# Side-chain replacements in a nanobody against a sulfurtransferase

The target was a sulfurtransferase from Gammaproteobacteria: MTHSIEFNGHYFDTDVQGFLKDRLLWSEELGRELARRDGVELTDEHWEVIHYFREYYDDYNIPPPIRMVIRVFKKAFGEEKANSRYLLSLFPEGATKSASKYAGLPKPKNCK

The starting nanobody, numbered sequentially along its chain, was: EVQLVESGGGLVQAGGSLRLSCVASGINISGRIMAWYRQPPGNERDWVATITQASLRYADSVKGRFTVSRDNAKNTLYLQMNSLEPEDTATYYCWDARLDIWGQGTLVTVSS

Here is the predicted structure of the unmutated complex.
Amino acid sequence: MTHSIEFNGHYFDTDVQGFLKDRLLWSEELGRELARRDGVELTDEHWEVIHYFREYYDDYNIPPPIRMVIRVFKKAFGEEKANSRYLLSLFPEGATKSASKYAGLPKPKNCK
Amino acid sequence: EVQLVESGGGLVQAGGSLRLSCVASGINISGRIMAWYRQPPGNERDWVATITQASLRYADSVKGRFTVSRDNAKNTLYLQMNSLEPEDTATYYCWDARLDIWGQGTLVTVSS
């Protein structure tokens, strides 16, 4: 079943949950719109995670394991941004699922 | 081969300014998570500043005095250091998060 969203006069194919089908059509503006449809306003803190998810996926074709996010964020930002509680505060439905969605990446495997 | 090479260190009087450079080769620095650290004599490396695609972050001890930036055309990361104090004396290191690599460092000595 093919779904789509309309944004700025363009149509973007998604699954039923809003995960973008072609990650090459993604933009920050589209990512912000995907989050808005979930009732989430993306801050700079969200974007730090979302951009890292895209960078990691470009290298490995999977989303970063949460422990890798924590390790990198500890070195980049310090302890206060390097824990699961912080990531959950940004993405209450789960960082792996939500950050992948707003980053325009495929839905993570074994994620409901 | 990927390398980060810092330069611009030296002896400066308190209240003075320096600009450090970190020239990257073998990678394109645009959009990457990168940071400056410093190691005072006889101490561990301390975080100074981080630049991402979305944000600039600073340690409290340097806020308002230091500015991190990058010039993508020159593939160079900068640290502008103003109002230098003797406690800023350290070897300054450039770090890249994606590869977890460091430069060789550049020594900054701030005299009273």
């Amino acid at each position: 079943m093919t779904h789509s969203i309309e944004f700025n006069g363009h149509y973007f194919d998604t699954d039923v949950q809003g995960f973008l089908k072609d990650r090459l059509l993604w933009s920050e503006e589209l990512g912000r719109e995907l989050a808005r449809r979930d009732g989430v306003e993306l801050t700079d803190e969200h974007w730090e995670v979302i951009h890292y998810f895209r960078e990691y996926y470009d290298d490995y074709n999977i989303p970063p394991p949460i422990r890798m996010v924590i390790r990198v964020f500890k070195k980049a930002f310090g302890e206060e941004k390097a824990n699961s509680r912080y990531l959950l505060s940004l993405f209450p439905e789960g960082a792996t699922k939500s950050a992948s969605k707003y980053a325009g990446l495929p839905k993570p495997k074994n994620c409901k | 081969e990927v390398q980060l090479v810092e330069s611009g260190g030296g002896l400066v009087q308190a209240g003075g300014s320096l600009r450090l450079s970190c020239v990257a080769s073998g990678i394109n620095i645009s959009g990457r998570i990168m940071a400056w650290y410093r190691q005072p004599p006889g101490n561990e490396r301390d975080w100074v500043a981080t630049i991402t695609q979305a944000s600039l972050r600073y340690a409290d001890s340097v806020k308002g005095r230091f500015t991190v930036s990058r010039d993508n055309a020159k593939n160079t990361l900068y640290l502008q250091m103003n109002s230098l104090e003797p406690e800023d004396t350290a070897t300054y290191y450039c770090w890249d998060a994606r590869l977890d690599i460091w430069g060789q460092g550049t020594l900054v000595t701030v005299s009273s």

All structures and changes in binding described here were computed, not measured.

Mutant 1. The replacement R98->M fell in the binder's CDR3, where arginine had lain against target E55 and formed salt bridges with E55 and D59. For binding to the target, it was predicted to be detrimental. Methionine rested against the target's Y52, E55, Y56 and Y60, while binder W95 gained contact with target V72 and binder D100 paired with target R71. These gains apparently could not make up for losing a positive charge beside an acidic patch.

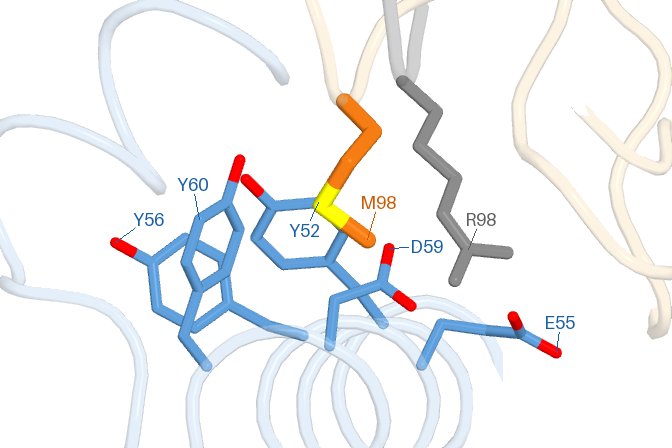
Close-up of R98->M with target Y52, E55, Y56, D59 and Y60, showing the old side chain in gray, the new one in orange and target residues in blue. In every panel, a dashed line is a polar contact in that particular model; the text follows the consensus of the predictions, so the two can differ.

Mutant 2. The starting nanobody remained the working design, and G31->H added a ring to a CDR1 position that had only grazed target E55. With this replacement, the binder was expected to bind much less tightly. No reliable model of the complex emerged. Glycine takes up little room and permits unusual backbone angles, and the loop may have needed either property.

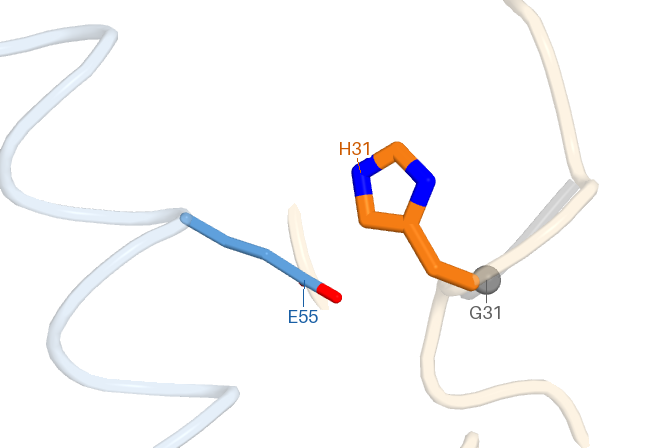
Close-up of G31->H with target E55.

Mutant 3. W95->D exchanged a CDR3 tryptophan, which had lain against target K75 and A76, for a small acid. Predicted engagement of the target waned. Aspartate formed a salt bridge with K75. Elsewhere, binder R32 paired with target E55, and binder Y37 and R98 settled against target K75 and Y52, respectively. The broad tryptophan ring was probably worth more than these additions, since exposed charge pairs must compete with water.

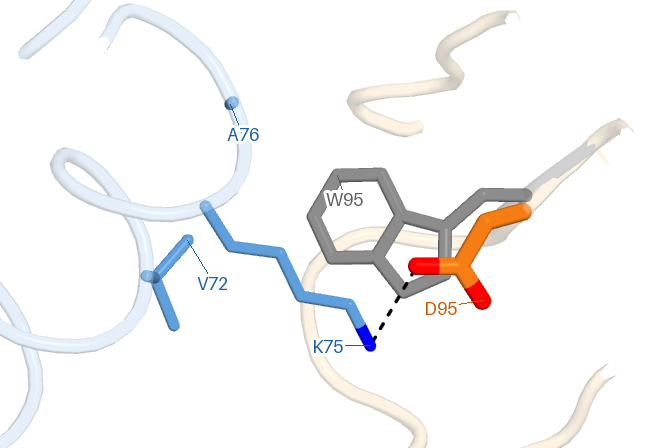
Close-up of W95->D with target V72, K75 and A76.

Mutant 4. T52->Y enlarged a CDR2 threonine that had sat against target F77. The computed result was much weaker binding, and the mutant could not be placed on the target with confidence. Two aromatic rings can pack well together, but only if there is room, and a site that suited threonine may have been too cramped for tyrosine.

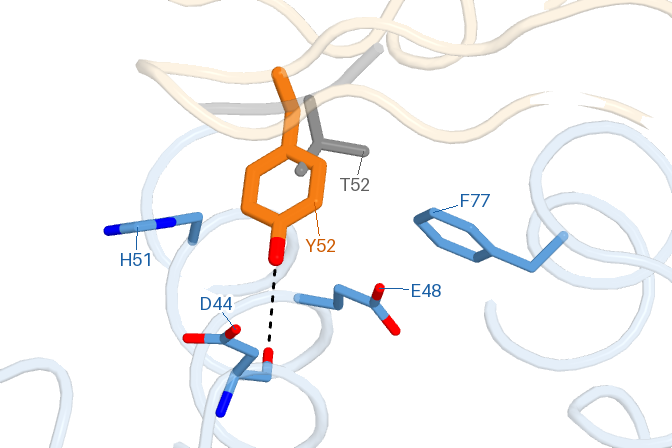
Close-up of T52->Y with target D44, E48, H51 and F77.

Mutant 5. I33->T altered a CDR1 residue in light contact with target Y52, V72 and A76. Relative to the working design, it was predicted to strongly disfavor complex formation. Threonine merely brushed target E55 and A76, and binder R98 lost its salt bridge to E55. Isoleucine may have filled a nonpolar space that helped position its neighbors, a role that its slight direct contacts would understate.

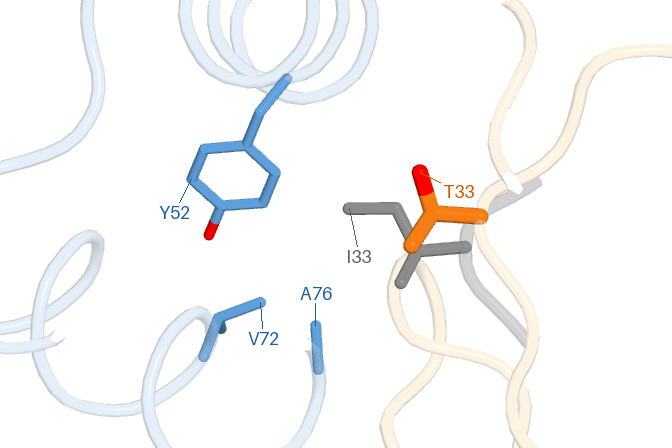
Close-up of I33->T with target Y52, V72 and A76.

Mutant 6. A97->G removed a CDR3 methyl group that had just reached target V72. For binding, the replacement was modelled as detrimental. Glycine lay at the margin of target Y52 and V72, while binder W95 and D100 gained packing against target V72 and K75, respectively. The contacts did not explain the decline, though glycine may have made the loop more flexible and costlier to hold in place.

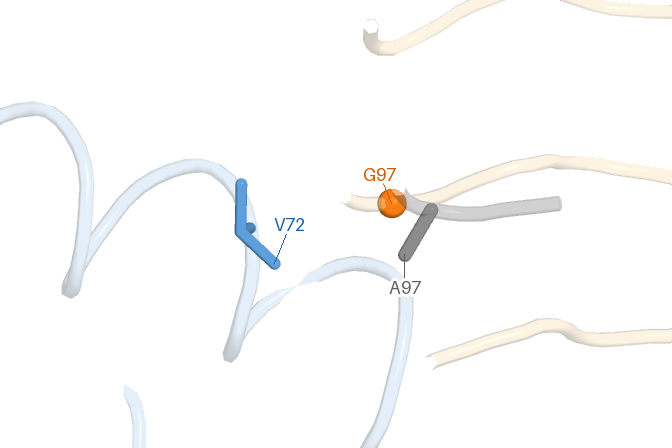
Close-up of A97->G with target V72.

Mutant 7. T50->I changed a CDR2 threonine that had hydrogen-bonded to the backbone of target A76 and nestled against A76 and F77. With isoleucine, the binder appeared in the prediction to bind far less tightly, and no dependable bound arrangement was found. Isoleucine keeps threonine's branched shape but is larger and has no hydroxyl. A lost hydrogen bond, crowding or both could have been responsible.

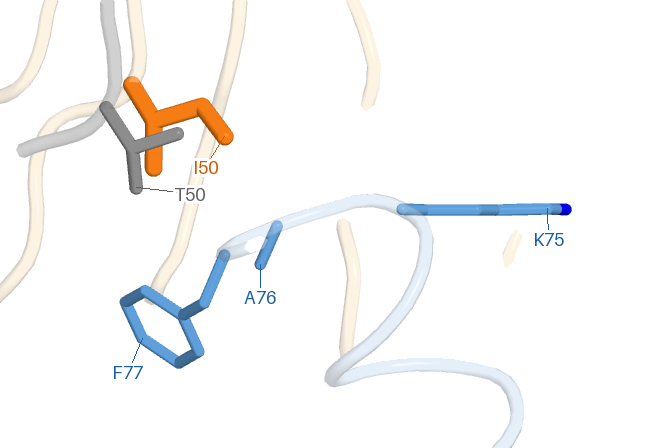
Close-up of T50->I with target K75, A76 and F77.

Mutant 8. R57->K exchanged one basic residue for another in CDR2. Arginine had formed salt bridges with target E45 and E48 and lain against F77, close to the like-charged K81. Modelled engagement of the target fell sharply, leaving no convincing complex. Charge alone was evidently insufficient. Arginine's flat guanidinium group can span neighboring carboxylates and lie against a ring, which lysine's compact amino group does less well.

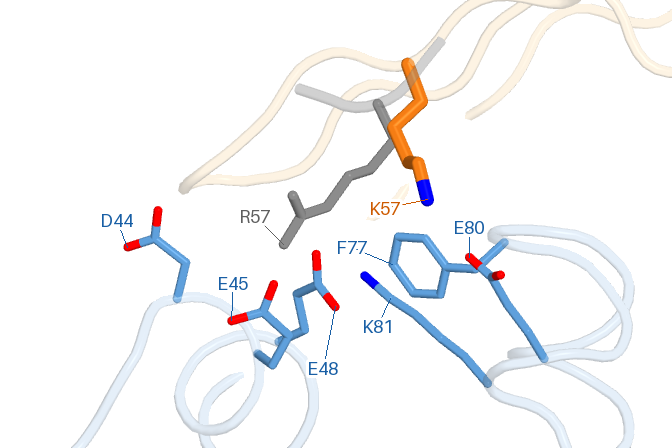
Close-up of R57->K with target D44, E45, E48, F77, E80 and K81.

Mutant 9. R57->Q put a neutral amide in place of the same arginine, the partner of target E45, E48 and F77. Much weaker binding was computed, again without a trustworthy model. Glutamine would have eased any repulsion from target K81, but it is shorter and cannot form salt bridges. Taken with the lysine result, this suggested that the site needed arginine's particular combination of charge, reach and shape.

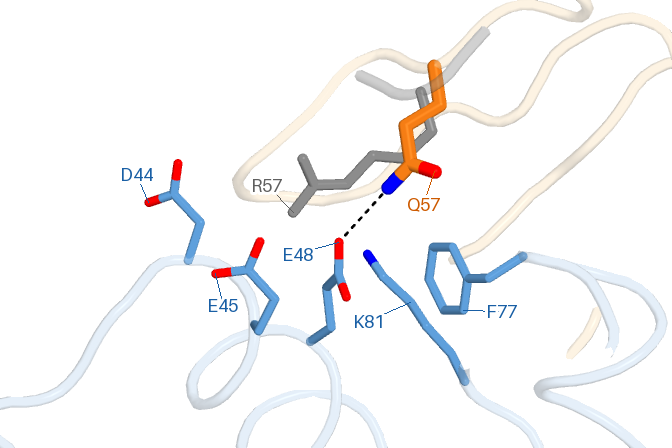
Close-up of R57->Q with target D44, E45, E48, F77 and K81.

Mutant 10. G31->F placed a nonpolar ring where the CDR1 glycine had skimmed target E55. Compared with the working design, it was predicted to make complex formation far less favorable, and the binder's position was uncertain. Because polar histidine and nonpolar phenylalanine fared alike, bulk or the loss of glycine's backbone freedom seemed a likelier cause than polarity.

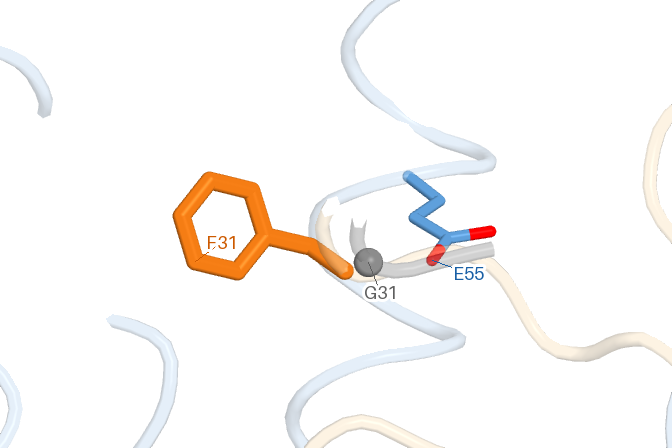
Close-up of G31->F with target E55.

Mutant 11. T52->I made a modest, nonpolar enlargement of the CDR2 threonine beside target F77. For binding to the target, it was predicted to be highly detrimental. No well-defined complex was obtained, even though isoleucine would ordinarily suit a phenylalanine neighbor. Both isoleucine and tyrosine exceed threonine in size and lack a hydroxyl near the backbone, so either feature may have mattered.

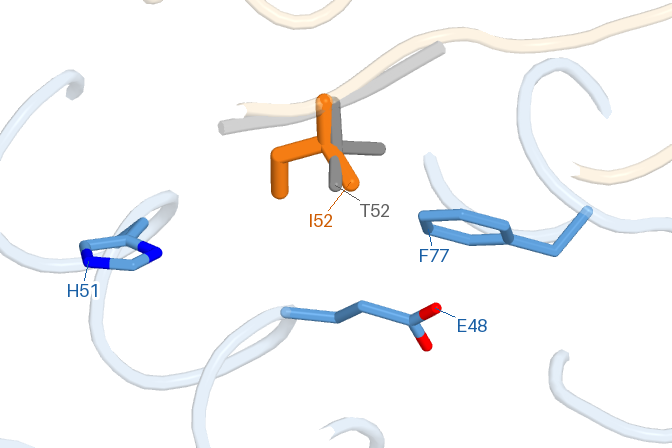
Close-up of T52->I with target E48, H51 and F77.

Mutant 12. A97->S added a hydroxyl to the CDR3 alanine at the edge of target V72. With serine, the binder was expected to bind more tightly, and this mutant became the working design. Serine still made only glancing contact with V72, but neighboring binder R98 now packed against target D59. The benefit was probably indirect, with a small polar side chain adjusting the loop without the looseness of glycine.

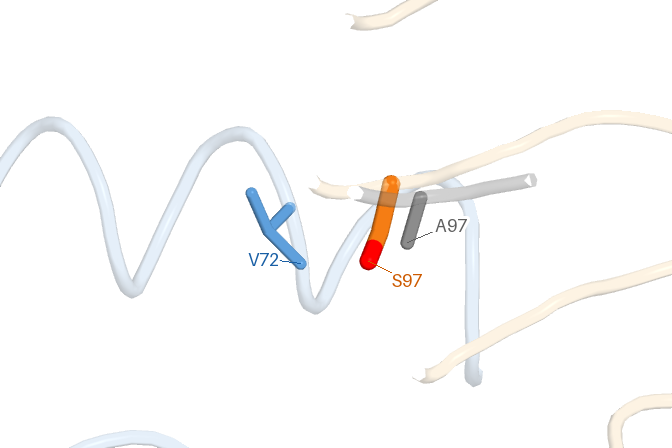
Close-up of A97->S with target V72.

Mutant 13. S97->V replaced the newly installed serine, lightly touching target V72, with a branched nonpolar residue. Predicted engagement dropped steeply, and no credible bound structure resulted. Valine might have offered V72 more nonpolar surface, but branching next to the backbone could have crowded the site or distorted CDR3. The position seemed to prefer a small side chain to either a branched one or none.

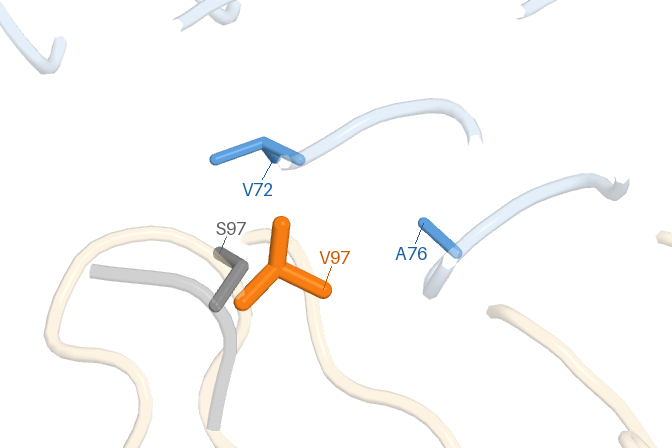
Close-up of S97->V with target V72 and A76.

Mutant 14. R98->K shortened the basic CDR3 residue, which in the working design lay against target D59 and formed a salt bridge with it. The computation gave tighter binding, so lysine was carried forward alongside S97. It kept both the packing and the salt bridge, and the contacts therefore did not explain its advantage. Together with the methionine result, this suggested that position 98 needed a positive charge but, unlike position 57, did not need arginine.

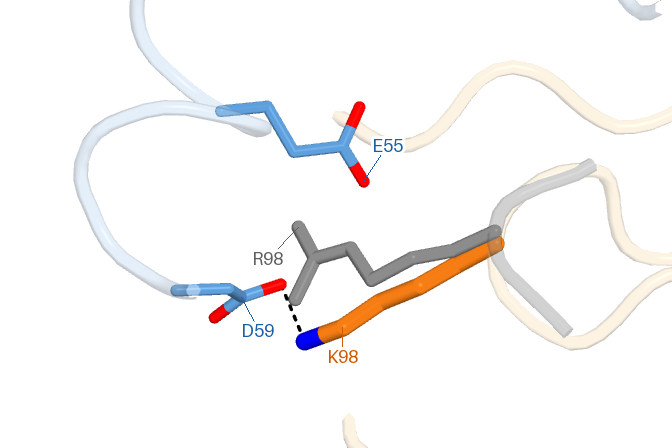
Close-up of R98->K with target E55 and D59.

Mutant 15. W95->Y substituted a smaller aromatic residue for the CDR3 tryptophan resting on target K75 and A76. Relative to the working design, it was predicted to disfavor complex formation markedly. The modelling did not settle on a reliable complex. An aromatic ring as such was apparently not enough, and tryptophan's wider fused rings may have been needed to cover this stretch of target helix.

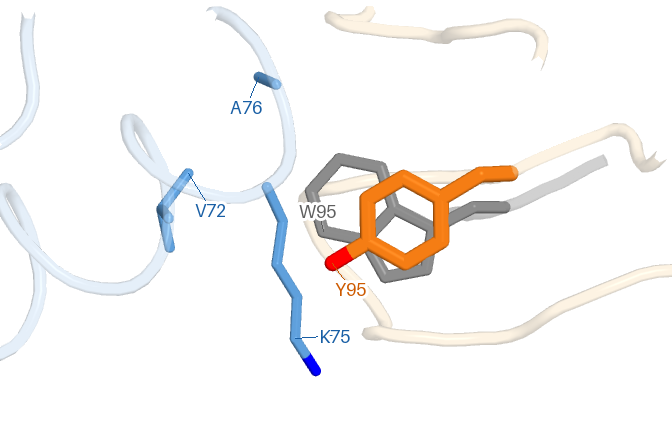
Close-up of W95->Y with target V72, K75 and A76.

Mutant 16. W95->R put a long, positive side chain in place of the same tryptophan over target K75 and A76. Its predicted effect on binding was severely detrimental, with no secure placement on the target. Repulsion from K75 may have contributed. However, acidic, aromatic and basic substitutes had now all fallen short, so the loss of tryptophan's shape and surface was the more economical explanation.

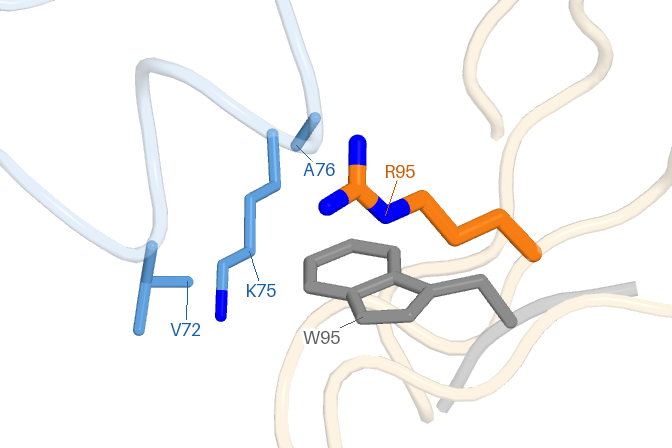
Close-up of W95->R with target V72, K75 and A76.

Mutant 17. S97->V was tested again, this time with K98 next to the serine that grazed target V72. With valine, the binder once more appeared in the modelling to bind much less tightly, and its placement remained unresolved. The same outcome beside either arginine or lysine pointed to a limit at position 97 itself, plausibly one of space or backbone shape.

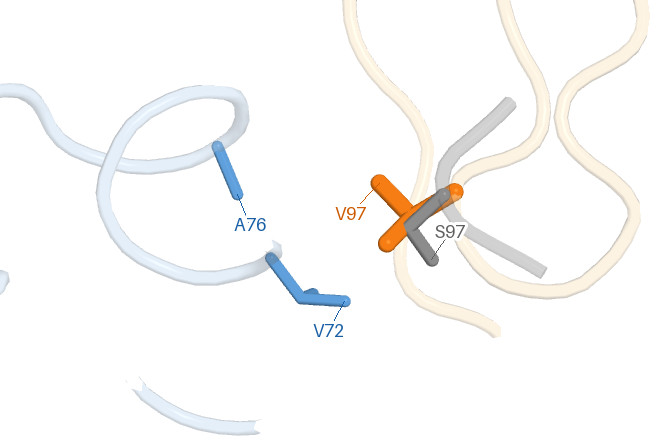
Close-up of S97->V with target V72 and A76.

Mutant 18. R32->S trimmed a CDR1 arginine that had made only marginal contact with target E55. Predicted engagement of the target intensified, and the replacement was kept. Serine made no lasting target contact, but the surrounding interface rearranged. Binder K98 left target D59 for a salt bridge with E55, binder Q53 hydrogen-bonded to E55, and framework W102 came to rest against target K75. Removing a bulky, positive neighbor may have opened E55 to better-placed partners.

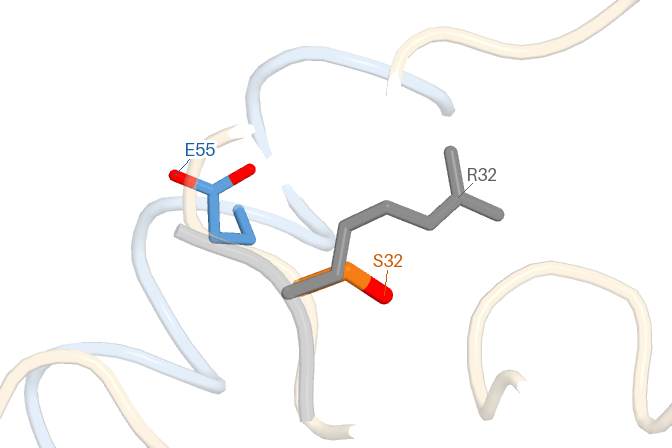
Close-up of R32->S with target E55.

The best design overall carried R32->S, A97->S and R98->K. It was predicted to bind far better than the starting nanobody, and its interface was modelled with confidence.

Its sequence was: EVQLVESGGGLVQAGGSLRLSCVASGINISGSIMAWYRQPPGNERDWVATITQASLRYADSVKGRFTVSRDNAKNTLYLQMNSLEPEDTATYYCWDSKLDIWGQGTLVTVSS

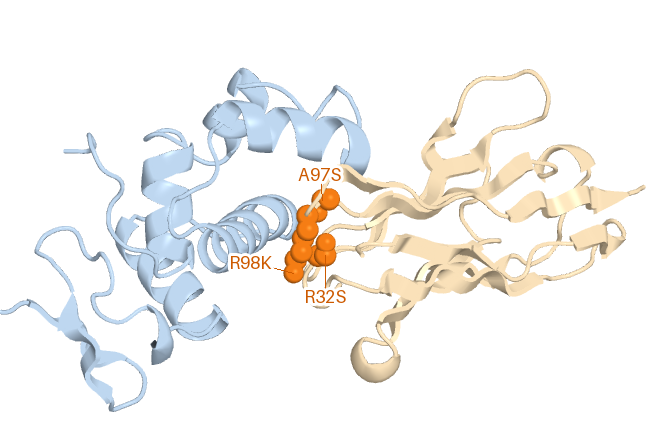
The whole final complex, with the target in pale blue, the binder in pale orange and the side chains that differ from the start as orange spheres.

On this largely helical site, the predictions favored closely fitted side chains around target V72, K75, A76 and F77. The binder needed tryptophan at 95 to cover V72, K75 and A76, threonine at 50 to hydrogen-bond to the A76 backbone, and threonine at 52 against F77. Nonpolar I33 packed against target Y52. Binder Y37, D100 and W102 gathered around target K75, while binder Q53, A54 and S55 met target H51, W47 and E48, respectively, although none of these binder positions was varied.

For the target's acidic patches, the predictions favored positive partners of the appropriate shape: arginine at binder position 57 for E45 and E48, and lysine at 98 for E55. At the margins they favored small residues, with glycine at 31 and serine at 32 and 97, probably for their effects on loop shape and neighboring side chains. They argued against rings at 31, larger residues at 50 and 52, threonine at 33, glycine or valine at 97, losing the charge at 98, and giving up R57 or W95, even for a chemically similar residue.